Researcher: The target is Lol p 3, a pollen allergen from perennial ryegrass, Lolium perenne. Its site is an exposed strand and the neighbouring loops, and the binder is a 63-residue minibinder.

Target sequence: TKVDLTVEKGSDAKTLVLNIKYTRPGDTLAEVELRQHGSEEWEPMTKKGNLWEVKSAKPLTGPMNFRFLSKGGMKNVFDEVIPTAFTVGKTYTPEYN

Starting binder: DEEIEDLAERIARRYLRLYARIVTREHGVIVAEVPLPRGWVLRMRYRVRRGRVRLRNFSVFRQ

Co-folded model of the target and the binder:
Amino acid sequence: TKVDLTVEKGSDAKTLVLNIKYTRPGDTLAEVELRQHGSEEWEPMTKKGNLWEVKSAKPLTGPMNFRFLSKGGMKNVFDEVIPTAFTVGKTYTPEYN
Amino acid sequence: DEEIEDLAERIARRYLRLYARIVTREHGVIVAEVPLPRGWVLRMRYRVRRGRVRLRNFSVFRQ
Repeated sequence: TKVDLTVEKGSDAKTLVLNIKYTRPGDTLAEVELRQHGSEEWEPMTKKGNLWEVKSAKPLTGPMNFRFLSKGGMKNVFDEVIPTAFTVGKTYTPEYN
Repeated sequence: DEEIEDLAERIARRYLRLYARIVTREHGVIVAEVPLPRGWVLRMRYRVRRGRVRLRNFSVFRQ
């Protein structure tokens, strides 16, 4: 399964706004969650239009892991996709995607 | 299915490879699969580098 995560305008130390391309034919994303470095908790992202967003009270700590649930029921977890010092406009591609 | 999801992550993170079938081993990557209850499959991808094996991603899907 191929996913690409592009960090969009509106992202800062406490906010992550993502354009996520999910290329599994006949399937779409139902849920997206991230887990910060050092955390045991998965944090849901909110879908706003075609983007996925999370806001945190504290600065987000990377490298951040991502968990995806598709509408077809497939689950994917990718470790260490987006660093703390991300670049707005950059596309991050999980390893061995 | 929250039970399957939790089981899959515990297996993937704890390196319980005794239950896994190796699917491929090429180019510094090991792909391994573990059958789970009710027809689910856990597929894991590990990076192998300098004698170290590290989980990079996993998928849970139904056959």

How do they meet?

Modeller: All the structures and binding effects here are computed predictions, not laboratory measurements. The binder's third strand pairs with the target, with backbone hydrogen bonds from R56, F58 and V60 to target D79, V77 and K75. Binder V29, R45, R47 and R56 gather around target Y96, while the binder's helix faces target R35, R67 and K75. Each mutant is compared with its parent, the best design so far.

Researcher: Should the combination E5F, T24G, W40I and N57E be avoided?

Modeller: Probably, as predicted binding seems to drop. In the helix, F5 trades a salt bridge to target K75 for packing. On the third strand, E57 bonds to target N76 but loses asparagine's hydrogen bonds to the backbone of target E95 and Y96. Either loss could matter; positions 24 and 40 have little or no contact.

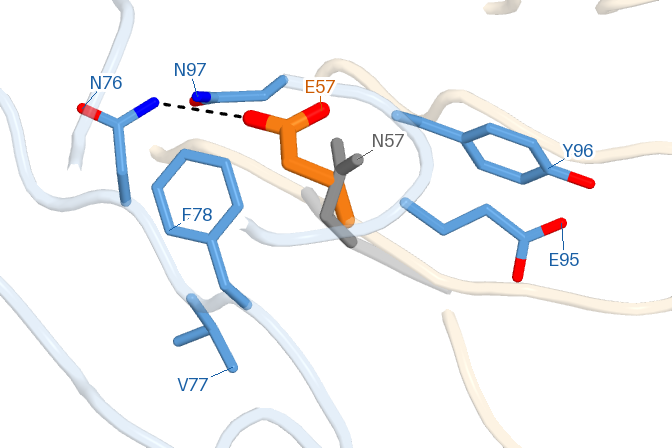
N57E beside target N76, F78, E95 and Y96, with the old side chain gray, the new one orange and target residues blue. The close-ups each come from a single predicted structure, whose polar contacts are dashed; a bond that most other predictions lack is treated as absent in the text.

Researcher: Does W40D with R45L reduce binding?

Modeller: Yes, the prediction is weaker binding. Both sit on the second strand. W40 only grazes target G73, and D40 has no lasting contact. L45 still lies against target Y96, but binder N57 loses its bond to the backbone of target E95. Neither replacement can be blamed separately.

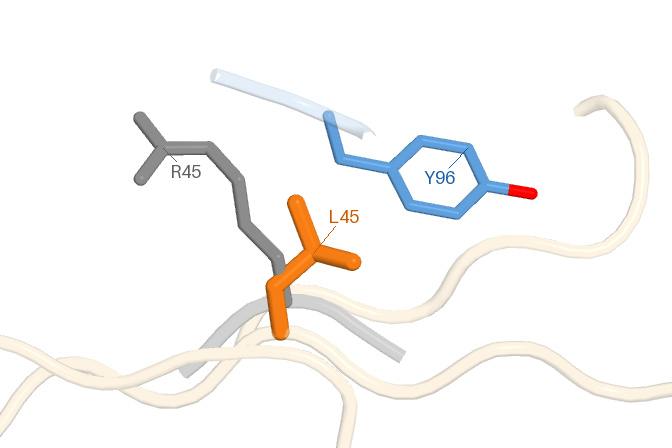
R45L beside target Y96.

Researcher: Compare the E5W, L16A, V48I and N57Q mutant with the parent: which binds more tightly?

Modeller: The parent, by a wide predicted margin. W5 rests on target L69 and K75 without a salt bridge, and Q57 swaps the bonds to the target backbone for one to target N76. Binder E9 also loses its bridges to target R35 and R67. Positions 16 and 48 stay off the interface.

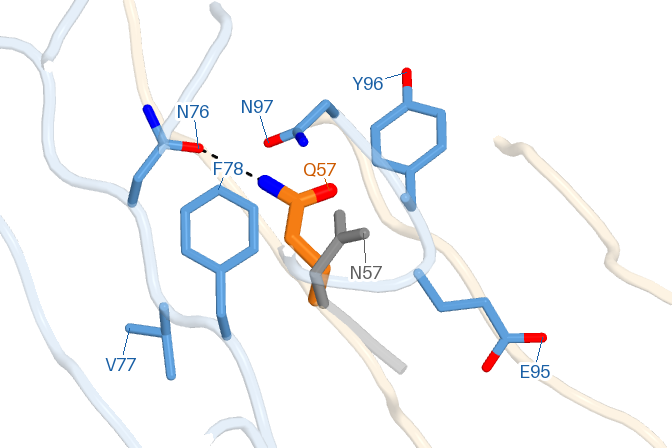
N57Q with target N76, F78, E95 and Y96.

Researcher: Were the binder to carry E5W, D6E, W40F and N57Q, how would it fare?

Modeller: Worse than the parent, in the prediction. W5 and Q57 give up the same polar contacts as before, while E6 and F40 make no stable ones. Binder E9 keeps its bridges this time, which may explain the smaller setback.

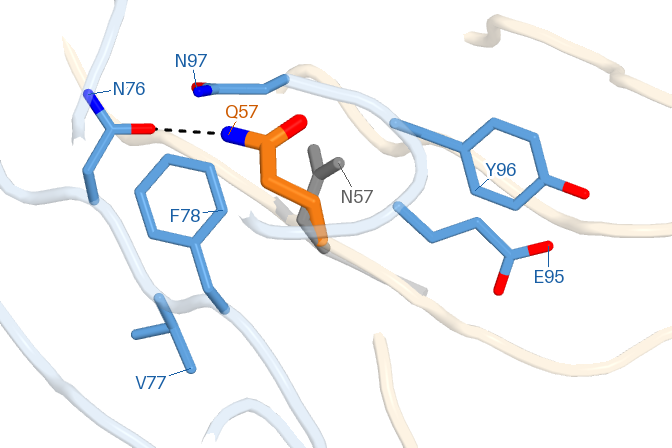
N57Q near target N76, V77, F78 and Y96.

Researcher: Explain what V29S does to binding.

Modeller: It impairs predicted binding. This first-strand position touches target Y96 either way, but small, polar serine presumably covers the aromatic ring less well than valine does.

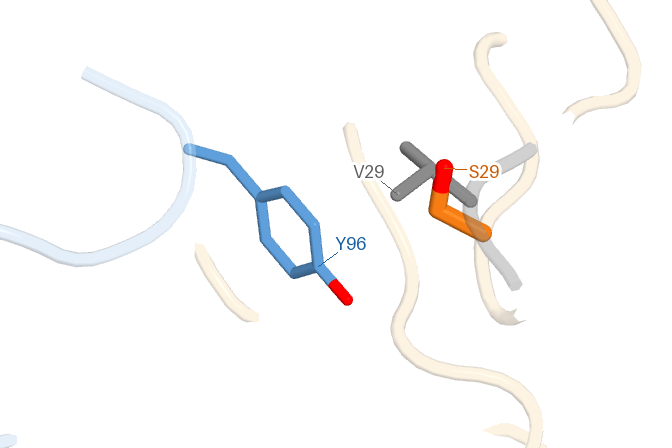
V29S next to target Y96.

Researcher: Could N57R boost affinity?

Modeller: No, it is expected to reduce it sharply. Arginine reaches target T1 and N76 but abandons the backbone of target E95 and Y96, and binder R56 loses its bridge to target E95. A long side chain seems ill suited here, consistent with the glutamate and glutamine mutants.

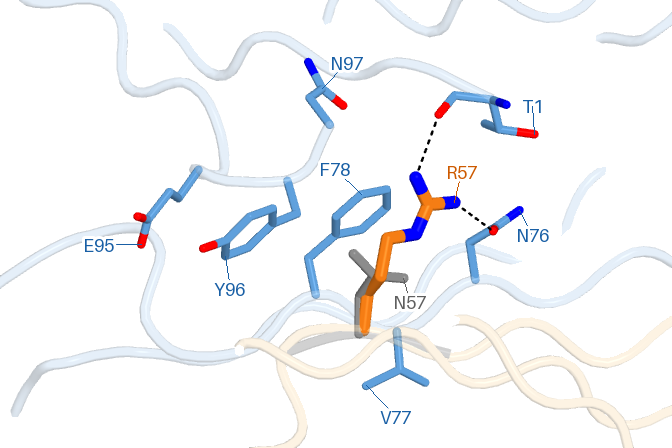
N57R among target T1, N76, F78, E95 and Y96.

Researcher: Should R13N with S59V be avoided?

Modeller: Yes, modelled binding falls steeply. In the parent, helix residue R13 bridges to target D79, and third-strand S59 hydrogen-bonds to target N76, which valine's side chain cannot do. The mutant cannot be placed reliably on the target, so the cause remains uncertain.

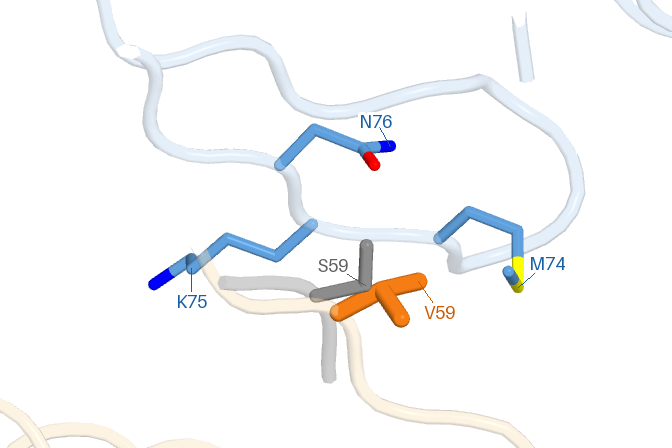
S59V with target M74, K75 and N76.

Researcher: Does E5D reduce binding?

Modeller: No, it increases predicted binding, and this mutant becomes the parent. Aspartate keeps the packing and salt bridge with target K75, while binder E9 loses its bridge to target R67. The shorter acid might hold the lysine with less flexibility, but the contacts do not explain the gain.

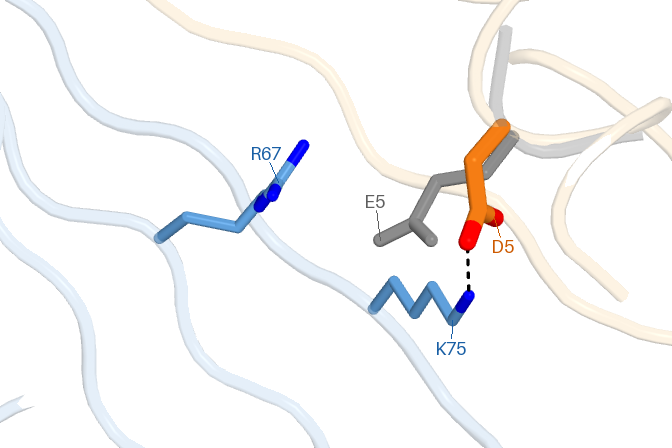
E5D beside target R67 and K75.

Researcher: Which binds more tightly, the parent or a mutant with R25A, H27Y, F58Y and F61W?

Modeller: Neither; they are predicted to be about equivalent, so the parent stays. Positions 25 and 27 lie off the interface. On the third strand, Y58 and W61 meet target V77 and M74 as the phenylalanines do, while binder R54 loses its bridge to target E80.

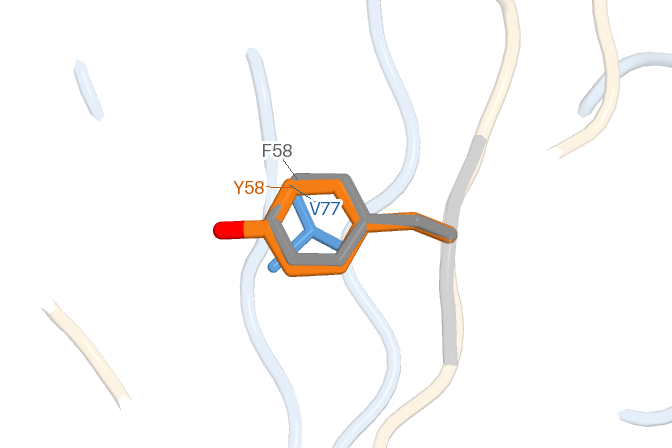
F58Y against target V77.

Researcher: How would the binder fare with I22A?

Modeller: It is modelled on par with the parent and is not kept. Neither side chain at this helix position holds a contact with the target, which may be why trimming it matters little.

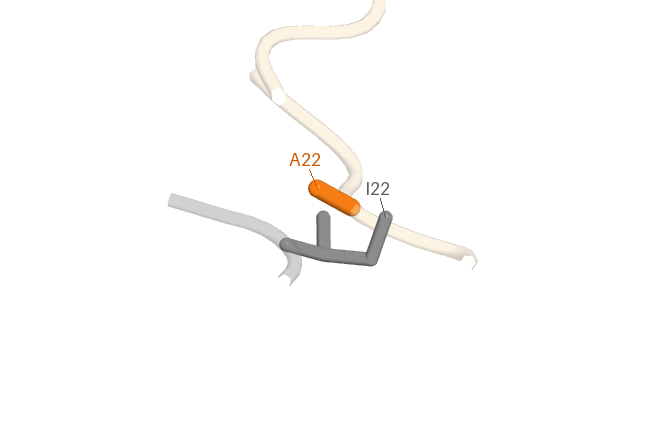
I22A, with no target residue near enough to be drawn.

Researcher: Explain what E26T, N57S, F58Y and V60I do together.

Modeller: They slightly enhance predicted binding, and all are carried forward. Small S57 still lies against target F78 and bonds to the backbone of target Y96. I60 preserves the strand pairing and adds packing against target K75, plausibly through its extra carbon. Y58 keeps its contacts with target V77, and loop residue T26 has none. The credit cannot be divided from this mutant alone.

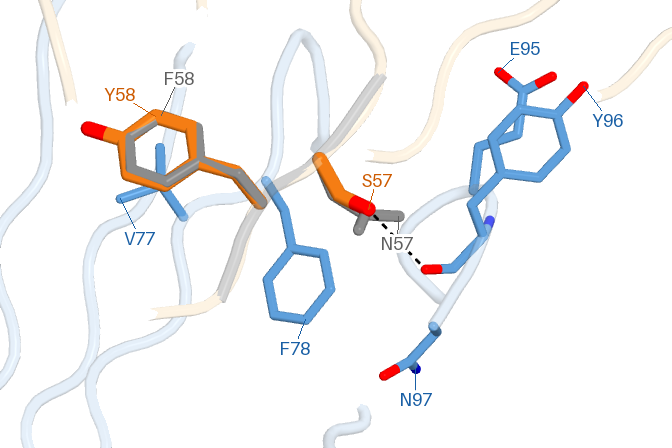
N57S and F58Y with target V77, F78, E95 and Y96.

Researcher: Could L16E with F61W boost affinity?

Modeller: Yes, computed binding improves, making this the new parent. F61 only brushes target M74 in the previous parent, whereas the broader tryptophan ring settles against it. That is a plausible cause, but W61 also appears in an earlier neutral mutant, and helix residue E16 could contribute without touching the target.

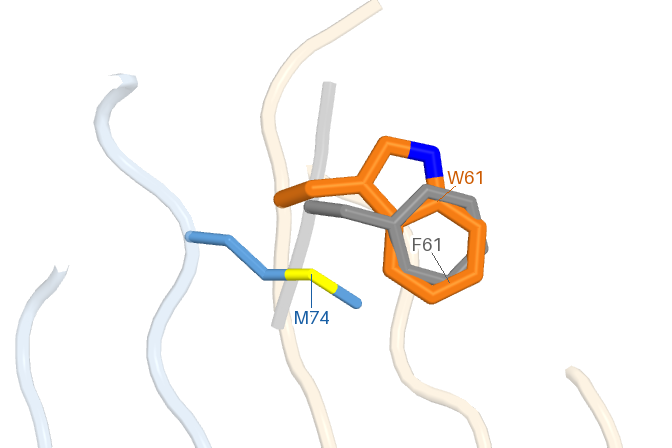
F61W beside target M74.

Researcher: Should I60V with W61F be avoided?

Modeller: Yes, predicted binding drops. V60 keeps its backbone bond to target K75 but loses the packing, while F61 still touches target M74. E16 is still present, so the larger side chain appears to help at one or both of these positions.

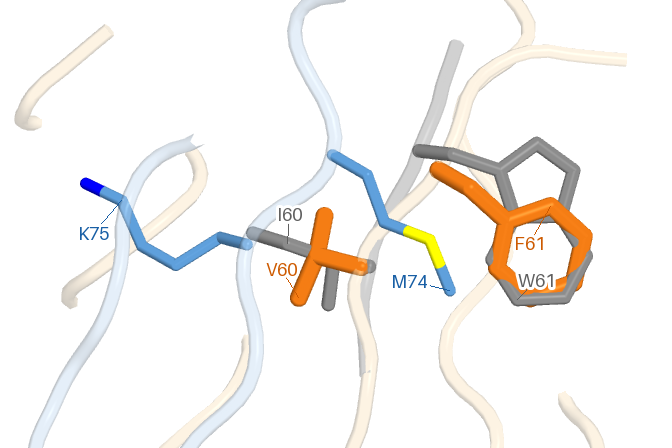
I60V and W61F alongside target M74 and K75.

Researcher: Do V29H, R54N, R56Y and Y58L reduce binding?

Modeller: Yes, greatly in the prediction, and no dependable bound arrangement emerges. In the parent, R56 bridges to target E80 and E95, V29 touches target Y96, Y58 covers target V77, and R54 has no stable partner. Removing R56's charge from that acidic patch is a reasonable suspect, though unproven.

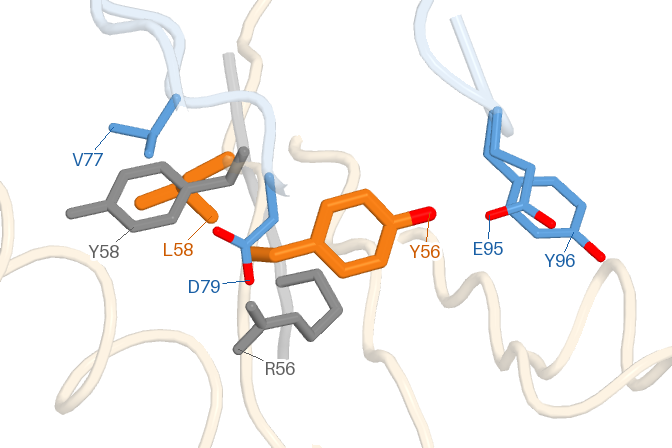
R56Y and Y58L near target V77, D79, E95 and Y96, with the old binder laid onto the new pose.

Researcher: Compare D5E, S57N, I60V and W61F, taken together, with the parent: which binds more tightly?

Modeller: The parent does, as modelled. These reversions let E5 bridge to target R67 as well as K75, and N57 bond to the backbone of target E95, but V60 loses its packing on target K75. Extra polar contacts evidently do not guarantee improvement, and the replacements at 60 and 61 could account for the decline themselves.

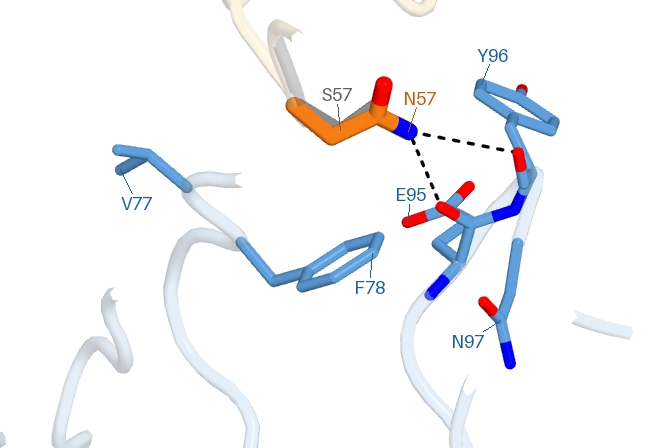
S57N near target F78, E95 and Y96.

Researcher: Were the binder to carry D5Q, how would it fare?

Modeller: It is expected to bind worse. Neutral glutamine leans on target R67 and gives up both the packing and the salt bridge with target K75. This single replacement suggests that the negative charge matters, in line with the aromatic mutants at this position.

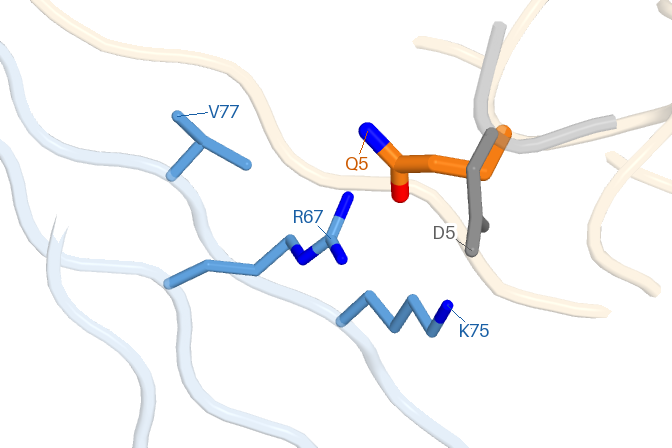
D5Q with target R67, K75 and V77.

Researcher: Explain what R47E with I60V does.

Modeller: The pair impairs computed binding. Second-strand R47 bridges to target E95 and rests on target Y96; glutamate instead puts like charges together. Binder V29 and R45 also come away from that tyrosine, and V60 loses its packing on target K75. Repulsion probably contributes, though its effect is not isolated.

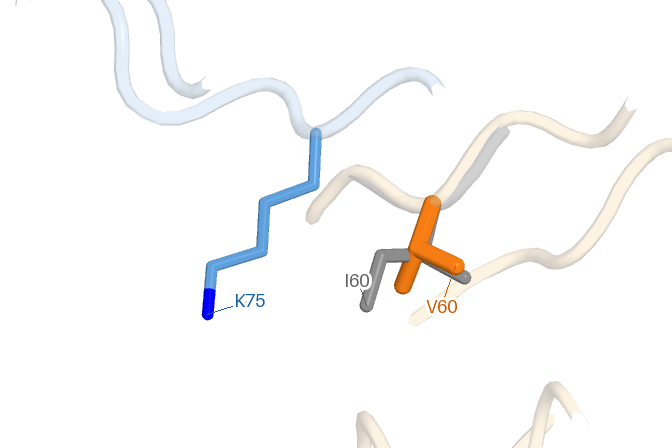
I60V beside target K75.

Researcher: Could R13K, V29Y, R45I and R54H boost affinity?

Modeller: No, predicted binding is far weaker. Y29 hydrogen-bonds to target E95, and both Y29 and I45 touch target Y96, but binder R47 and R56 lose their hold on that ring. The bulky new tyrosine may displace them. K13 and H54 have no lasting target contacts.

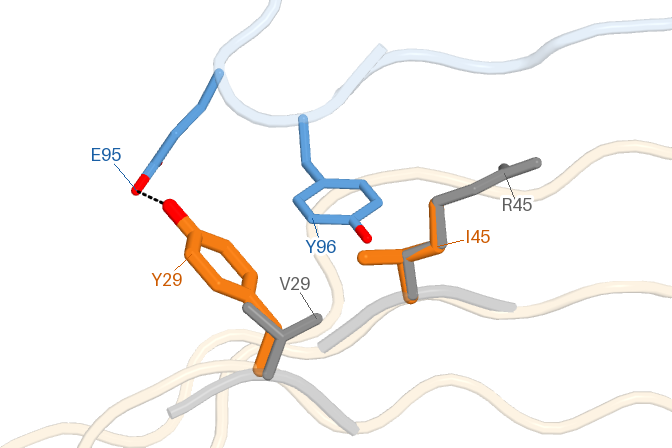
V29Y and R45I with target E95 and Y96.

Researcher: Which design is best overall?

Modeller: The one carrying E5D, L16E, E26T, N57S, F58Y, V60I and F61W. It is predicted to bind far better than the start, with a confidently modelled interface.

Final binder: DEEIDDLAERIARRYERLYARIVTRTHGVIVAEVPLPRGWVLRMRYRVRRGRVRLRSYSIWRQ

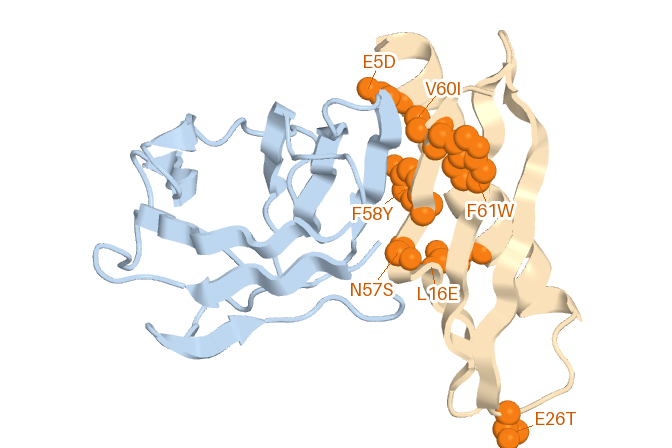
The whole final complex, with the target pale blue, the binder pale orange and side chains that differ from the start as orange spheres.

Researcher: What does this target want from a binder?

Modeller: The predictions favor a strand that pairs with the backbone of target K75, V77 and D79. Along that binder strand, they favor arginine at 56 for target E80 and E95, a short polar residue at 57, an aromatic at 58 over target V77, and serine at 59 for target N76. Isoleucine at 60 and tryptophan at 61 together cover target K75 and M74.

Elsewhere on the binder, they favor aspartate at 5 for target K75, and valine at 29 with arginines at 45 and 47 around target Y96. Among these, only positions 5, 29 and 57 are tested by single replacements; the other preferences are inferred from combinations.

They disfavor losing the acid at 5, serine at 29 and long side chains at 57. Less certainly, they also argue against an acid facing target E95, or anything that pulls the binder's arginines away from target Y96.